The starting design is an antibody Fv modelled against a bacterial HicB family protein.

Target sequence: MGNYDKYTYKTIWSEEDQEFVGLCEEFPSLSYLNPDRHQAYEGIVNLAKDVILDLKSTDEPIPKPHYLDRLHQLTS

Starting design: VH: EVQLVESGAEVKKPGSSVKVSCKASGYTFTDYAIHWVRQAPGQGLEWMGGIVPIYDRAYYAQKFQGRVTITADESTSTAYMELSSLRSEDTAVYYCARDKESYPGIMAVWGQGTTVTVSS VL: QSALTQPASVSGSLGQSVTISCTGTSSDVGKLYYLSWYQQHPGKAPNLMIYETKRASGVSNRFSGSKSGNTASLTISGLQAEDEADYYCSSQISYMRRVFGGGTKLTVL

A model of the two together, with the target as the first chain:
């Protein structure tokens, strides 16, 4: 459906919120919180997928995966 | 203690540019986005844009696209905002702010503000 | 005009409660994603008070936030003189961009 599978995701721990935080490089304004690290990770991946569907439905730009920028730097 | 310290006040002429710095301390600079928010005298807050320092990737409010450049220098833990083609309506206090760790775009730590005055 | 609508001013007496509203007026901001509230005293930088519906660290329990549909509310109970300030809501309008409401001046009578 889009390149959400090729996006760069991570999880971090929030001491203030006492939860794991799922984050996506290509959507730096999104997060998904869950006490379980695996669910935080799956949550942000699913959220990115849903956001891509919304952007497509409104004909808005989809961010390109950041690995393409890193690949360009390596070949320059 | 997490701190953001901005550069000093600027007086500029129309048509020139200003570059405001925001030096971060007390945390790992590359782990958090930095946002820029301005406030004209007697007016509300206006989000200008932000940067994710580890990726050196900036994003901007549509209103400022083409006039603002936001950069970051990891070696000095400093973010910069440069606004070009200044006009009198750009007279404002310019704040930098750091994300809350769990909610990107929610600005948890603020600099003291930099006053930029644009006058002929 | 901002896509987040706040009343220009509200007032309340010492010890009373006030509520400041923030309403998303377009499909982009009507969901109030990553909502936050900031307090700003004259000449000072804003301070984060509420993120989503949680209080920021160090913020008095007299402050509470809620949201329902396209409207968020900041409620301040037990009003004190130092609560007199400007209050701003903020929300995400796209995956990369944010917006602030126009601000509400709170006067404590």
């Amino acid at each position: 459906m889009g390149n959400y599978d090729k996006y760069t995701y991570k999880t971090i721990w929030s001491e203030e919120d006492q939860e794991f935080v799922g984050l996506c490089e290509e959507f730096p304004s999104l997060s998904y919180l869950n006490p379980d690290r695996h669910q935080a990770y799956e949550g942000i991946v699913n959220l990115a997928k849903d956001v891509i569907l919304d952007l497509k439905s409104t004909d808005e730009p989809i961010p390109k995966p950041h690995y393409l920028d890193r690949l360009h730097q390596l070949t320059s | 203690e997490v701190q953001l310290v901005e550069s000093g006040a600027e007086v500029k002429k129309p048509g020139s540019s200003v570059k405001v710095s925001c030096k971060a301390s007390g945390y790992t600079f590359t782990d958090y986005a930095i946002h820029w928010v301005r406030q004209a005298p007697g007016q509300g807050l206006e989000w200008m844009g932000g940067i994710v320092p580890i990726y050196d990737r900036a994003y901007y409010a549509q209103k400022f696209q083409g006039r603002v450049t936001i950069t970051a220098d990891e070696s000095t833990s400093t973010a910069y905002m440069e606004l070009s083609s200044l006009r009198s309506e750009d007279t404002a206090v310019y704040y930098c702010a750091r994300d809350k760790e769990s909610y990107p775009g929610i600005m948890a730590v603020w600099g003291q503000g930099t006053t930029v005055t644009v006058s002929s | 005009q901002s896509a987040l609508t706040q009343p220009a001013s509200v007032s309340g007496s010492l010890g009373q409660s006030v509520t400041i509203s923030c309403t998303g007026t377009s499909s982009d901001v009507g969901k109030l994603y990553y909502l936050s509230w900031y307090q700003q005293h004259p000449g000072k930088a804003p301070n984060l008070m509420i993120y989503e519906t949680k209080r920021a660290s160090g913020v008095s329990n007299r402050f509470s936030g809620s949201k329902s549909g396209n409207t968020a509310s900041l409620t301040i109970s037990g009003l004190q003189a130092e609560d007199e300030a400007d209050y701003y809501c903020s929300s995400q309008i796209s995956y990369m961009r944010r917006v602030f409401g126009g601000g509400t001046k709170l006067t404590v009578l």

Residues are numbered sequentially along each chain, not by an antibody scheme. All structures and binding outcomes here come from prediction, and none has been measured.

The heavy-chain CDR-H3 loop lies against target Pro28, Ser29, Ser31 and Leu33, and its Lys100 forms salt bridges with target Glu16 and Asp17. CDR-H2 reaches target Glu25, His66 and Asp69. Light-chain Tyr34 rests on target Leu30, and light-chain Tyr95 on target Phe27, Leu55 and Pro63. This design is the first template, meaning the best design so far, against which each variant is compared.

## Round 1: Both CDR3 loops

With heavy-chain serine 102 changed to valine and light-chain tyrosine 95 to histidine, computed binding goes down sharply. No reliable pose emerges. Valine cannot keep the serine's hydrogen bond to target Asp17, and histidine offers target Phe27 and Leu55 a smaller, more polar ring, so either could be responsible.

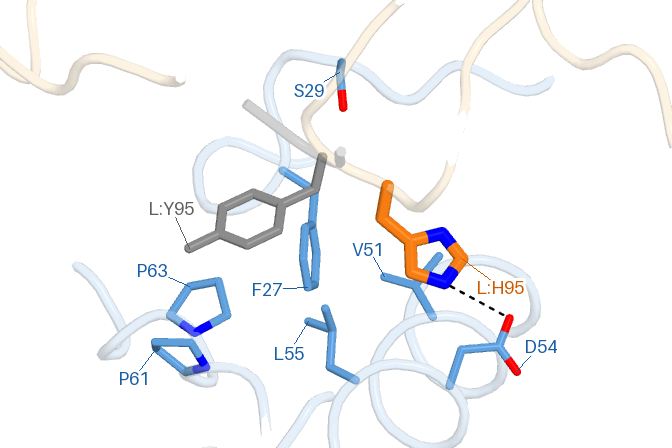
Light-chain tyrosine 95 to histidine, with the old side chain gray, the new one orange and target residues, including Phe27, Leu55 and Pro63, blue. Each close-up shows one of several predicted models, with close polar atoms joined by dashes; the text goes by what most predictions agree on, which may be fewer bonds.

## Round 2: CDR-H2 and CDR-H3

Changing heavy-chain arginine 57 to threonine and heavy-chain tyrosine 103 to isoleucine gives a variant predicted to bind more weakly. In the template, the arginine meets target His66 and Asp69, and the tyrosine covers target Leu33. Losing the arginine's salt bridge may matter, but the new pose is too uncertain to tell.

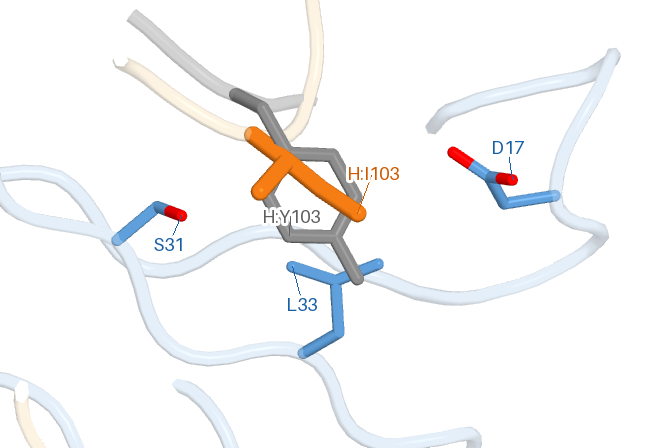
Heavy-chain tyrosine 103 to isoleucine, beside target Asp17, Ser31 and Leu33.

## Round 3: An acid in CDR-H3

Heavy-chain tyrosine 103 changes to glutamate, and a much weaker binder is expected. The variant cannot be placed reliably. Glutamate probably suits this spot poorly because it replaces a ring lying on hydrophobic target Leu33 with a negative charge near target Asp17.

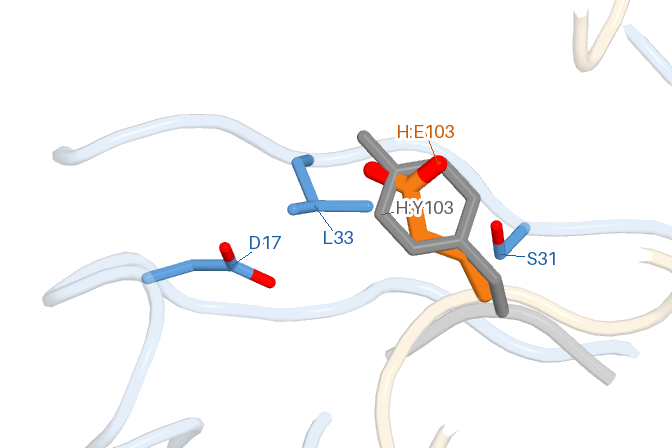
Heavy-chain tyrosine 103 to glutamate, beside target Asp17, Ser31 and Leu33.

## Round 4: Light-chain position 92

When light-chain glutamine 92 changes to methionine in CDR-L3, the modelled interface improves. The glutamine's hydrogen bond to target Ser29 gives way to packing against Leu47 on a target helix, a natural partner for a flexible, nonpolar side chain.

The pose also shifts. Light-chain Lys31 gains a salt bridge to target Asp50 and light-chain Tyr33 reaches target Leu47, while CDR-H2 loses contacts with target Glu25 and His66. The benefit may therefore come from the whole rearrangement. This variant becomes the template.

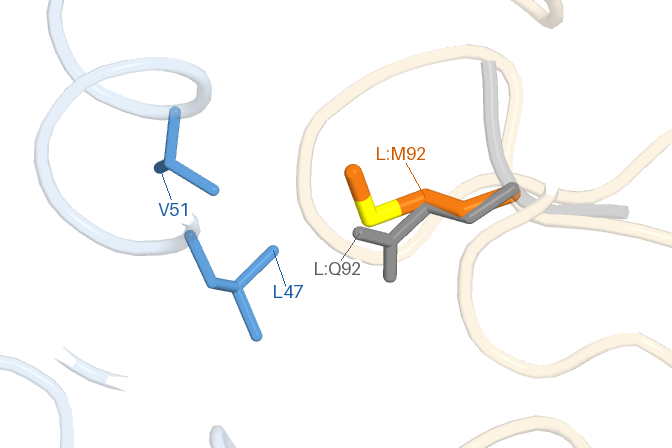
Light-chain glutamine 92 to methionine near target Leu47 and Val51, with the old binder laid onto the new pose.

## Round 5: Three loops

Heavy-chain aspartate 31 changes to asparagine, heavy-chain serine 102 to threonine and light-chain serine 94 to arginine. Computed binding stays about level. Neither residue at heavy-chain 31 steadily touches the target. The threonine adds contacts with target Asp17 and Val21, and the arginine leans on target Thr58, yet these bring no clear gain and the template stays.

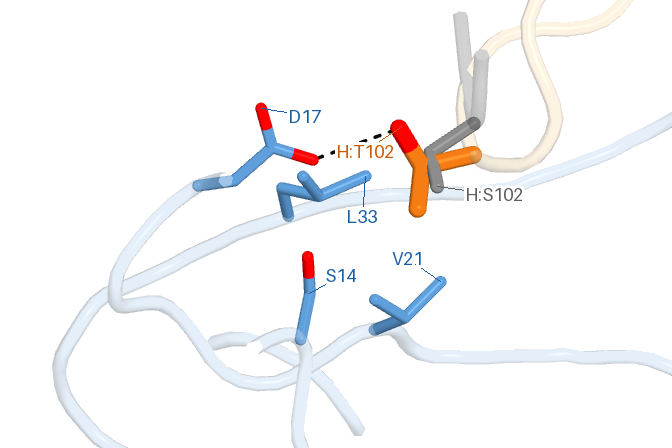
Heavy-chain serine 102 to threonine, among target Ser14, Asp17, Val21 and Leu33.

## Round 6: Two tyrosines and a lysine

Changing heavy-chain tyrosine 55 to threonine, light-chain tyrosine 33 to phenylalanine and light-chain lysine 54 to asparagine makes the modelled interface deteriorate badly. No dependable pose remains. The changes remove, respectively, a ring against target Pro28, a hydroxyl suited to bonding with target Asp50, and a charge paired with target Asp17 and Glu19. Their effects cannot be separated.

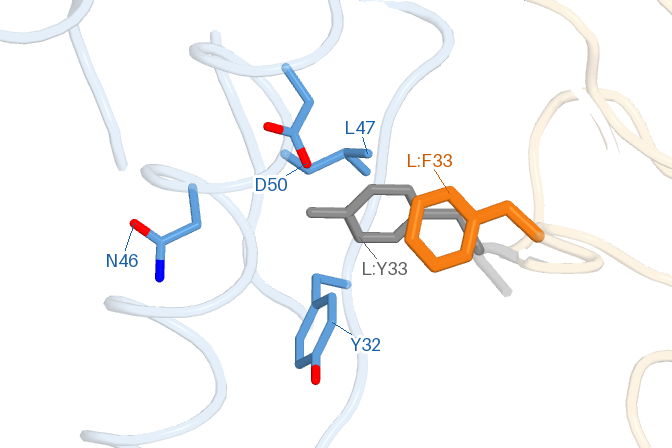
Light-chain tyrosine 33 to phenylalanine, near target Tyr32, Leu47 and Asp50.

## Round 7: CDR-H3 and CDR-L3

Heavy-chain proline 104 changes to threonine, light-chain isoleucine 93 to histidine and light-chain tyrosine 95 to leucine. The variant is predicted to bind far more weakly, and its placement is uncertain. The proline, which sits on target Ser29, may stiffen its loop, while leucine may fail to cover target Phe27, Leu30, Val51 and Leu55 as the tyrosine does.

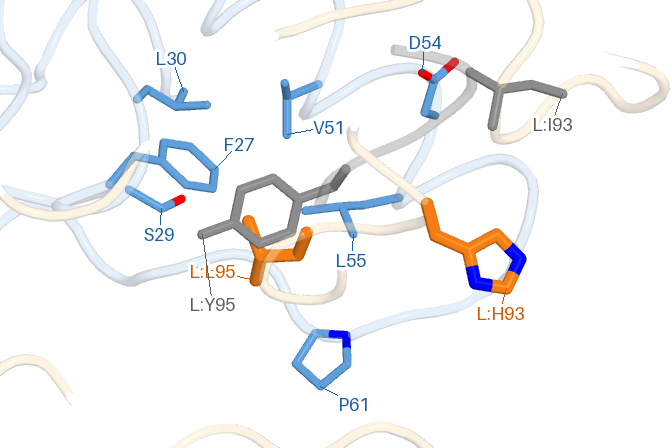
Light-chain tyrosine 95 to leucine and isoleucine 93 to histidine, near target Phe27, Val51 and Asp54.

## Round 8: CDR-L2 and CDR-L3

With light-chain lysine 54 changed to serine and light-chain tyrosine 95 to leucine, computed binding goes down steeply. There is no trustworthy pose to inspect. Serine cannot form the lysine's salt bridges to target Asp17 and Glu19, and the target's hydrophobic patch again loses its aromatic partner. Either loss could account for the drop.

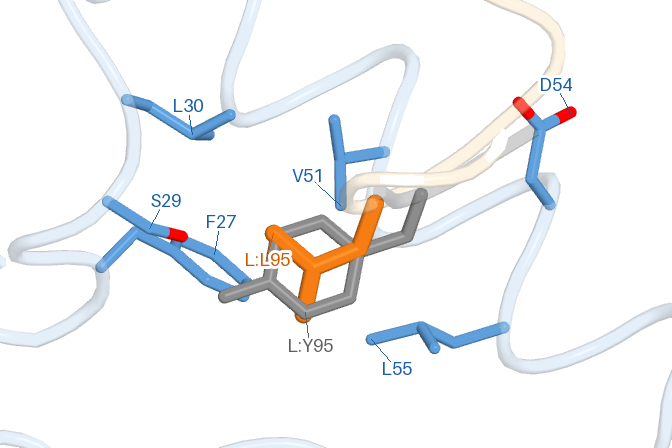
Light-chain tyrosine 95 to leucine, among target Phe27, Leu30, Val51 and Leu55.

## Round 9: One change in each chain

Changing heavy-chain tyrosine 103 to isoleucine and light-chain serine 94 to lysine yields a variant predicted to bind more tightly. Isoleucine gives up a hydrogen bond to target Glu19 but keeps the nonpolar contact with target Leu33. Where the serine only grazes target Asp54, the longer lysine lies against it and hydrogen-bonds to target Ser57. A positive charge plausibly suits this acidic helix, although neither change is tested alone. Both enter the template.

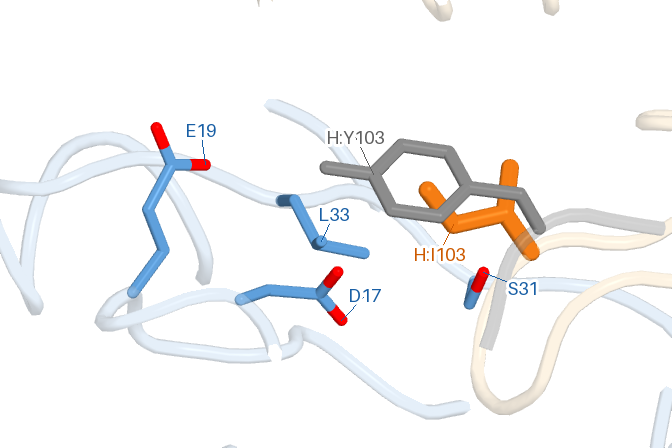
Heavy-chain tyrosine 103 to isoleucine, with target Asp17, Glu19, Ser31 and Leu33.

## Round 10: Three tyrosines

Heavy-chain tyrosine 55 changes to leucine, light-chain tyrosine 33 to tryptophan and light-chain tyrosine 95 to glycine. This is expected to be a far weaker binder, and it finds no convincing pose. Glycine leaves no side chain to cover target Phe27 and Val51, tryptophan may crowd target Leu47 and Asp50, and leucine may fit target Pro28 less well.

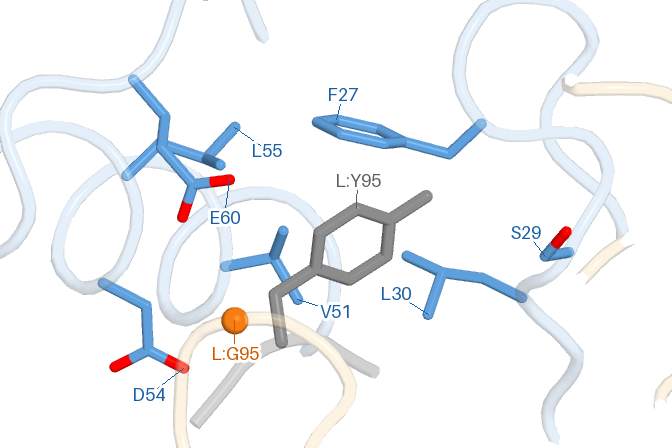
Light-chain tyrosine 95 to glycine near target Phe27, Leu30 and Val51, with the variant laid onto the template's pose.

## Round 11: The heavy-chain periphery

In the heavy chain, valine 52 changes to isoleucine, arginine 57 to threonine and alanine 108 to glutamate. Computed binding goes up, and all three are carried forward.

Their own contacts do not explain the gain: the isoleucine only brushes target Pro28 and Ser29, the threonine has no steady partner, and the glutamate approaches the like charge of target Glu16. Elsewhere, heavy-chain Ser102 and Pro104 gain packing against target Val21 and Leu30, suggesting an indirect effect. Both changes from round 2 are now in the template, perhaps tolerated because the pose has since shifted.

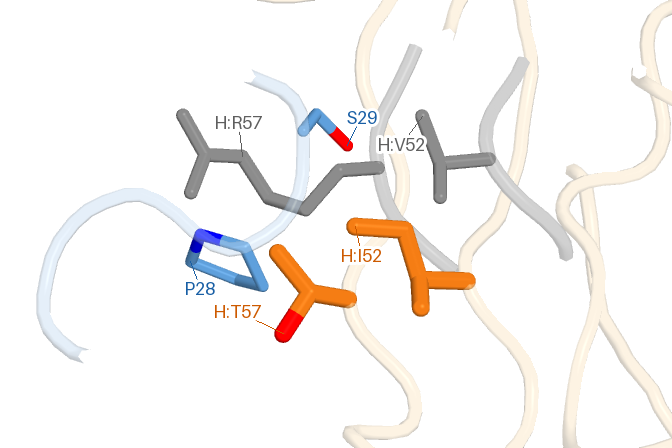
Heavy-chain valine 52 to isoleucine and arginine 57 to threonine, with target Pro28 and Ser29.

## Round 12: Light-chain position 93

Changing light-chain isoleucine 93 to lysine leaves predicted binding essentially unchanged. Both side chains merely skim target Asp54, so the added charge seems poorly placed to pair with it. The template is kept.

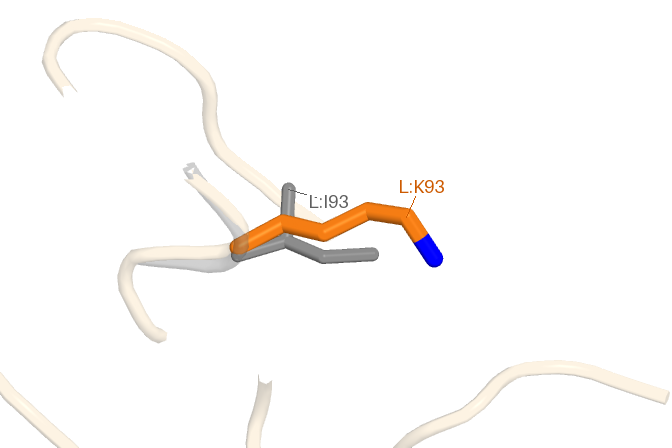
Light-chain isoleucine 93 to lysine, with no target residue close enough to draw.

## Round 13: Charges in CDR-H3 and CDR-L2

Heavy-chain lysine 100 changes to arginine, heavy-chain serine 102 to glutamate and light-chain lysine 54 to asparagine. The modelled interface deteriorates greatly. Arginine keeps the salt bridge to target Asp17 but not to Glu16, and asparagine trades bridges to target Asp17 and Glu19 for a hydrogen bond to the latter. Glutamate loses the serine's packing against target Val21. Together, the changes probably make the binder a poorer electrostatic match for this acidic stretch.

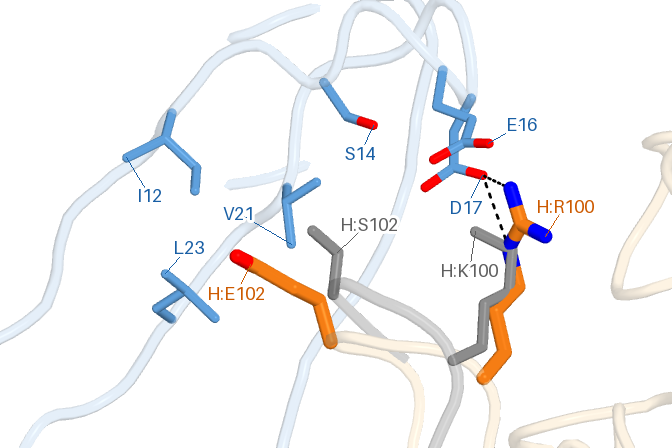
Heavy-chain serine 102 to glutamate and lysine 100 to arginine, near target Glu16, Asp17 and Val21.

## Round 14: Light-chain position 34

With light-chain tyrosine 34 changed to asparagine in CDR-L1, the design is predicted to bind more weakly. The tyrosine rests on target Leu30 and hydrogen-bonds to the backbone of target Ser31. Asparagine hardly reaches this strand and appears too short for either job.

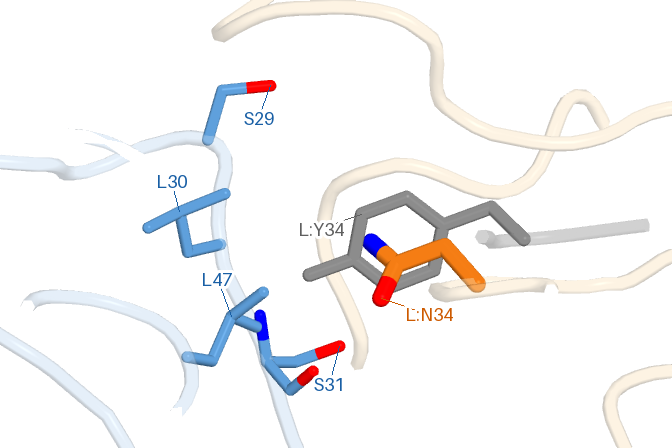
Light-chain tyrosine 34 to asparagine, beside target Ser29, Leu30, Ser31 and Leu47.

## Round 15: Two glycines

Heavy-chain aspartate 56 changes to glycine and light-chain lysine 94 to glycine, and computed binding goes down a long way. In the template, the lysine forms salt bridges with target Asp54 and Glu60 and a hydrogen bond with target Thr58, all of which glycine loses. Heavy-chain position 56 has no lasting target contact before or after.

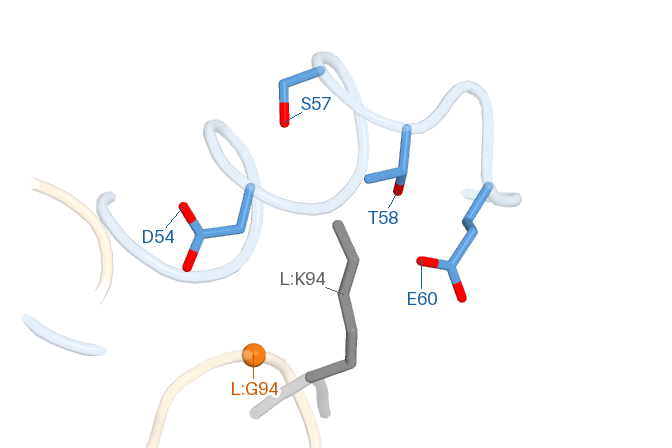
Light-chain lysine 94 to glycine, near target Asp54, Ser57, Thr58 and Glu60.

## Round 16: Light-chain position 94

Changing only light-chain lysine 94 to glycine is expected to give a weaker binder. The same links to target Asp54, Thr58 and Glu60 vanish, supporting a contribution from the lysine itself. The drop is smaller than in round 15, so the heavy-chain glycine there probably adds a cost, perhaps by loosening CDR-H2.

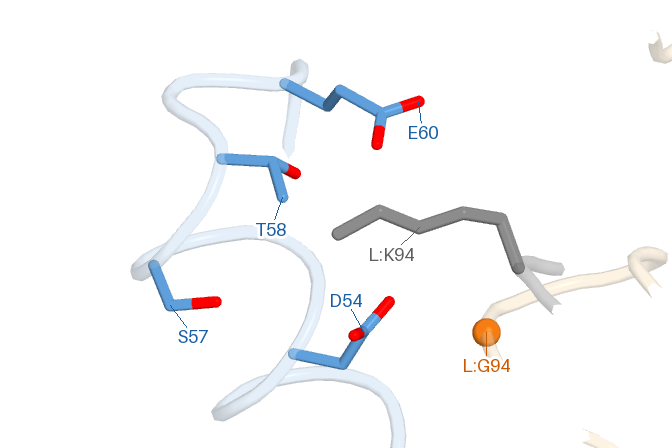
Light-chain lysine 94 to glycine, with target Asp54, Ser57, Thr58 and Glu60.

## Round 17: Light-chain position 95

When light-chain tyrosine 95 changes to threonine, the variant is predicted to bind much more weakly. No reliable pose is found. The tyrosine lies across target Phe27, Leu30 and Val51 and hydrogen-bonds to the backbone of target Ser29. Threonine also has a hydroxyl but presumably lacks the reach and broad surface of the ring.

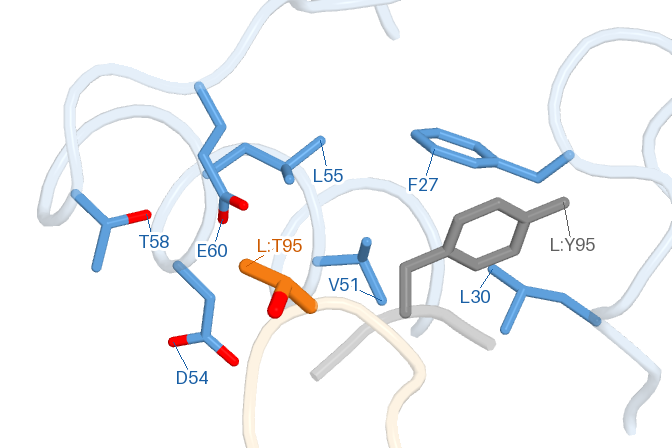
Light-chain tyrosine 95 to threonine, among target Phe27, Leu30, Val51 and Leu55.

## The resulting design

The best design of the series is the template from round 11: VH: EVQLVESGAEVKKPGSSVKVSCKASGYTFTDYAIHWVRQAPGQGLEWMGGIIPIYDTAYYAQKFQGRVTITADESTSTAYMELSSLRSEDTAVYYCARDKESIPGIMEVWGQGTTVTVSS VL: QSALTQPASVSGSLGQSVTISCTGTSSDVGKLYYLSWYQQHPGKAPNLMIYETKRASGVSNRFSGSKSGNTASLTISGLQAEDEADYYCSSMIKYMRRVFGGGTKLTVL

It differs from the start at heavy-chain Ile52, Thr57, Ile103 and Glu108 and light-chain Met92 and Lys94. It is predicted to bind far more tightly than the start, with moderate confidence in the modelled interface.

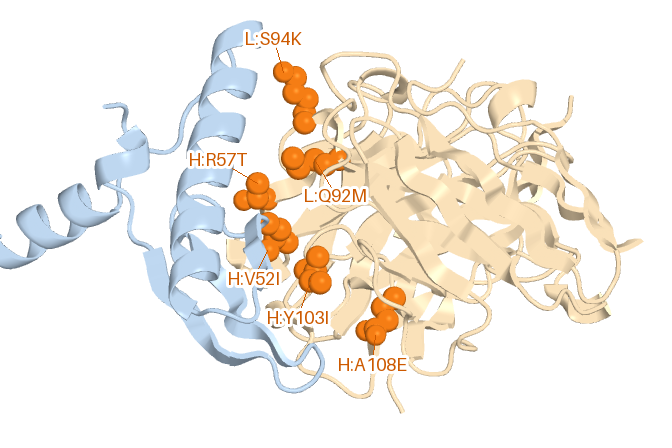
The whole final complex, with the target pale blue, the binder pale orange and side chains that differ from the start as orange spheres.

## What the target asks of a binder

The predictions favor aromatic and nonpolar packing flanked by positive charges. Light-chain Tyr95 covers target Phe27, Leu30 and Val51, and every variant replacing it fares far worse. Light-chain Tyr34 reaches the target strand at Leu30 and Ser31, and methionine is preferred to glutamine at light-chain 92. Heavy-chain 103 accommodates tyrosine or, in the shifted pose, isoleucine against target Leu33.

On the flanks, the models favor light-chain Lys94 beside target Asp54 and Glu60. They also support heavy-chain Lys100 and light-chain Lys54 facing target Glu16, Asp17 and Glu19, though these two are changed only in combination with other residues. They argue against shrinking light-chain Tyr34 or Tyr95, removing these lysines, or placing glutamate at heavy-chain 103 and possibly 102.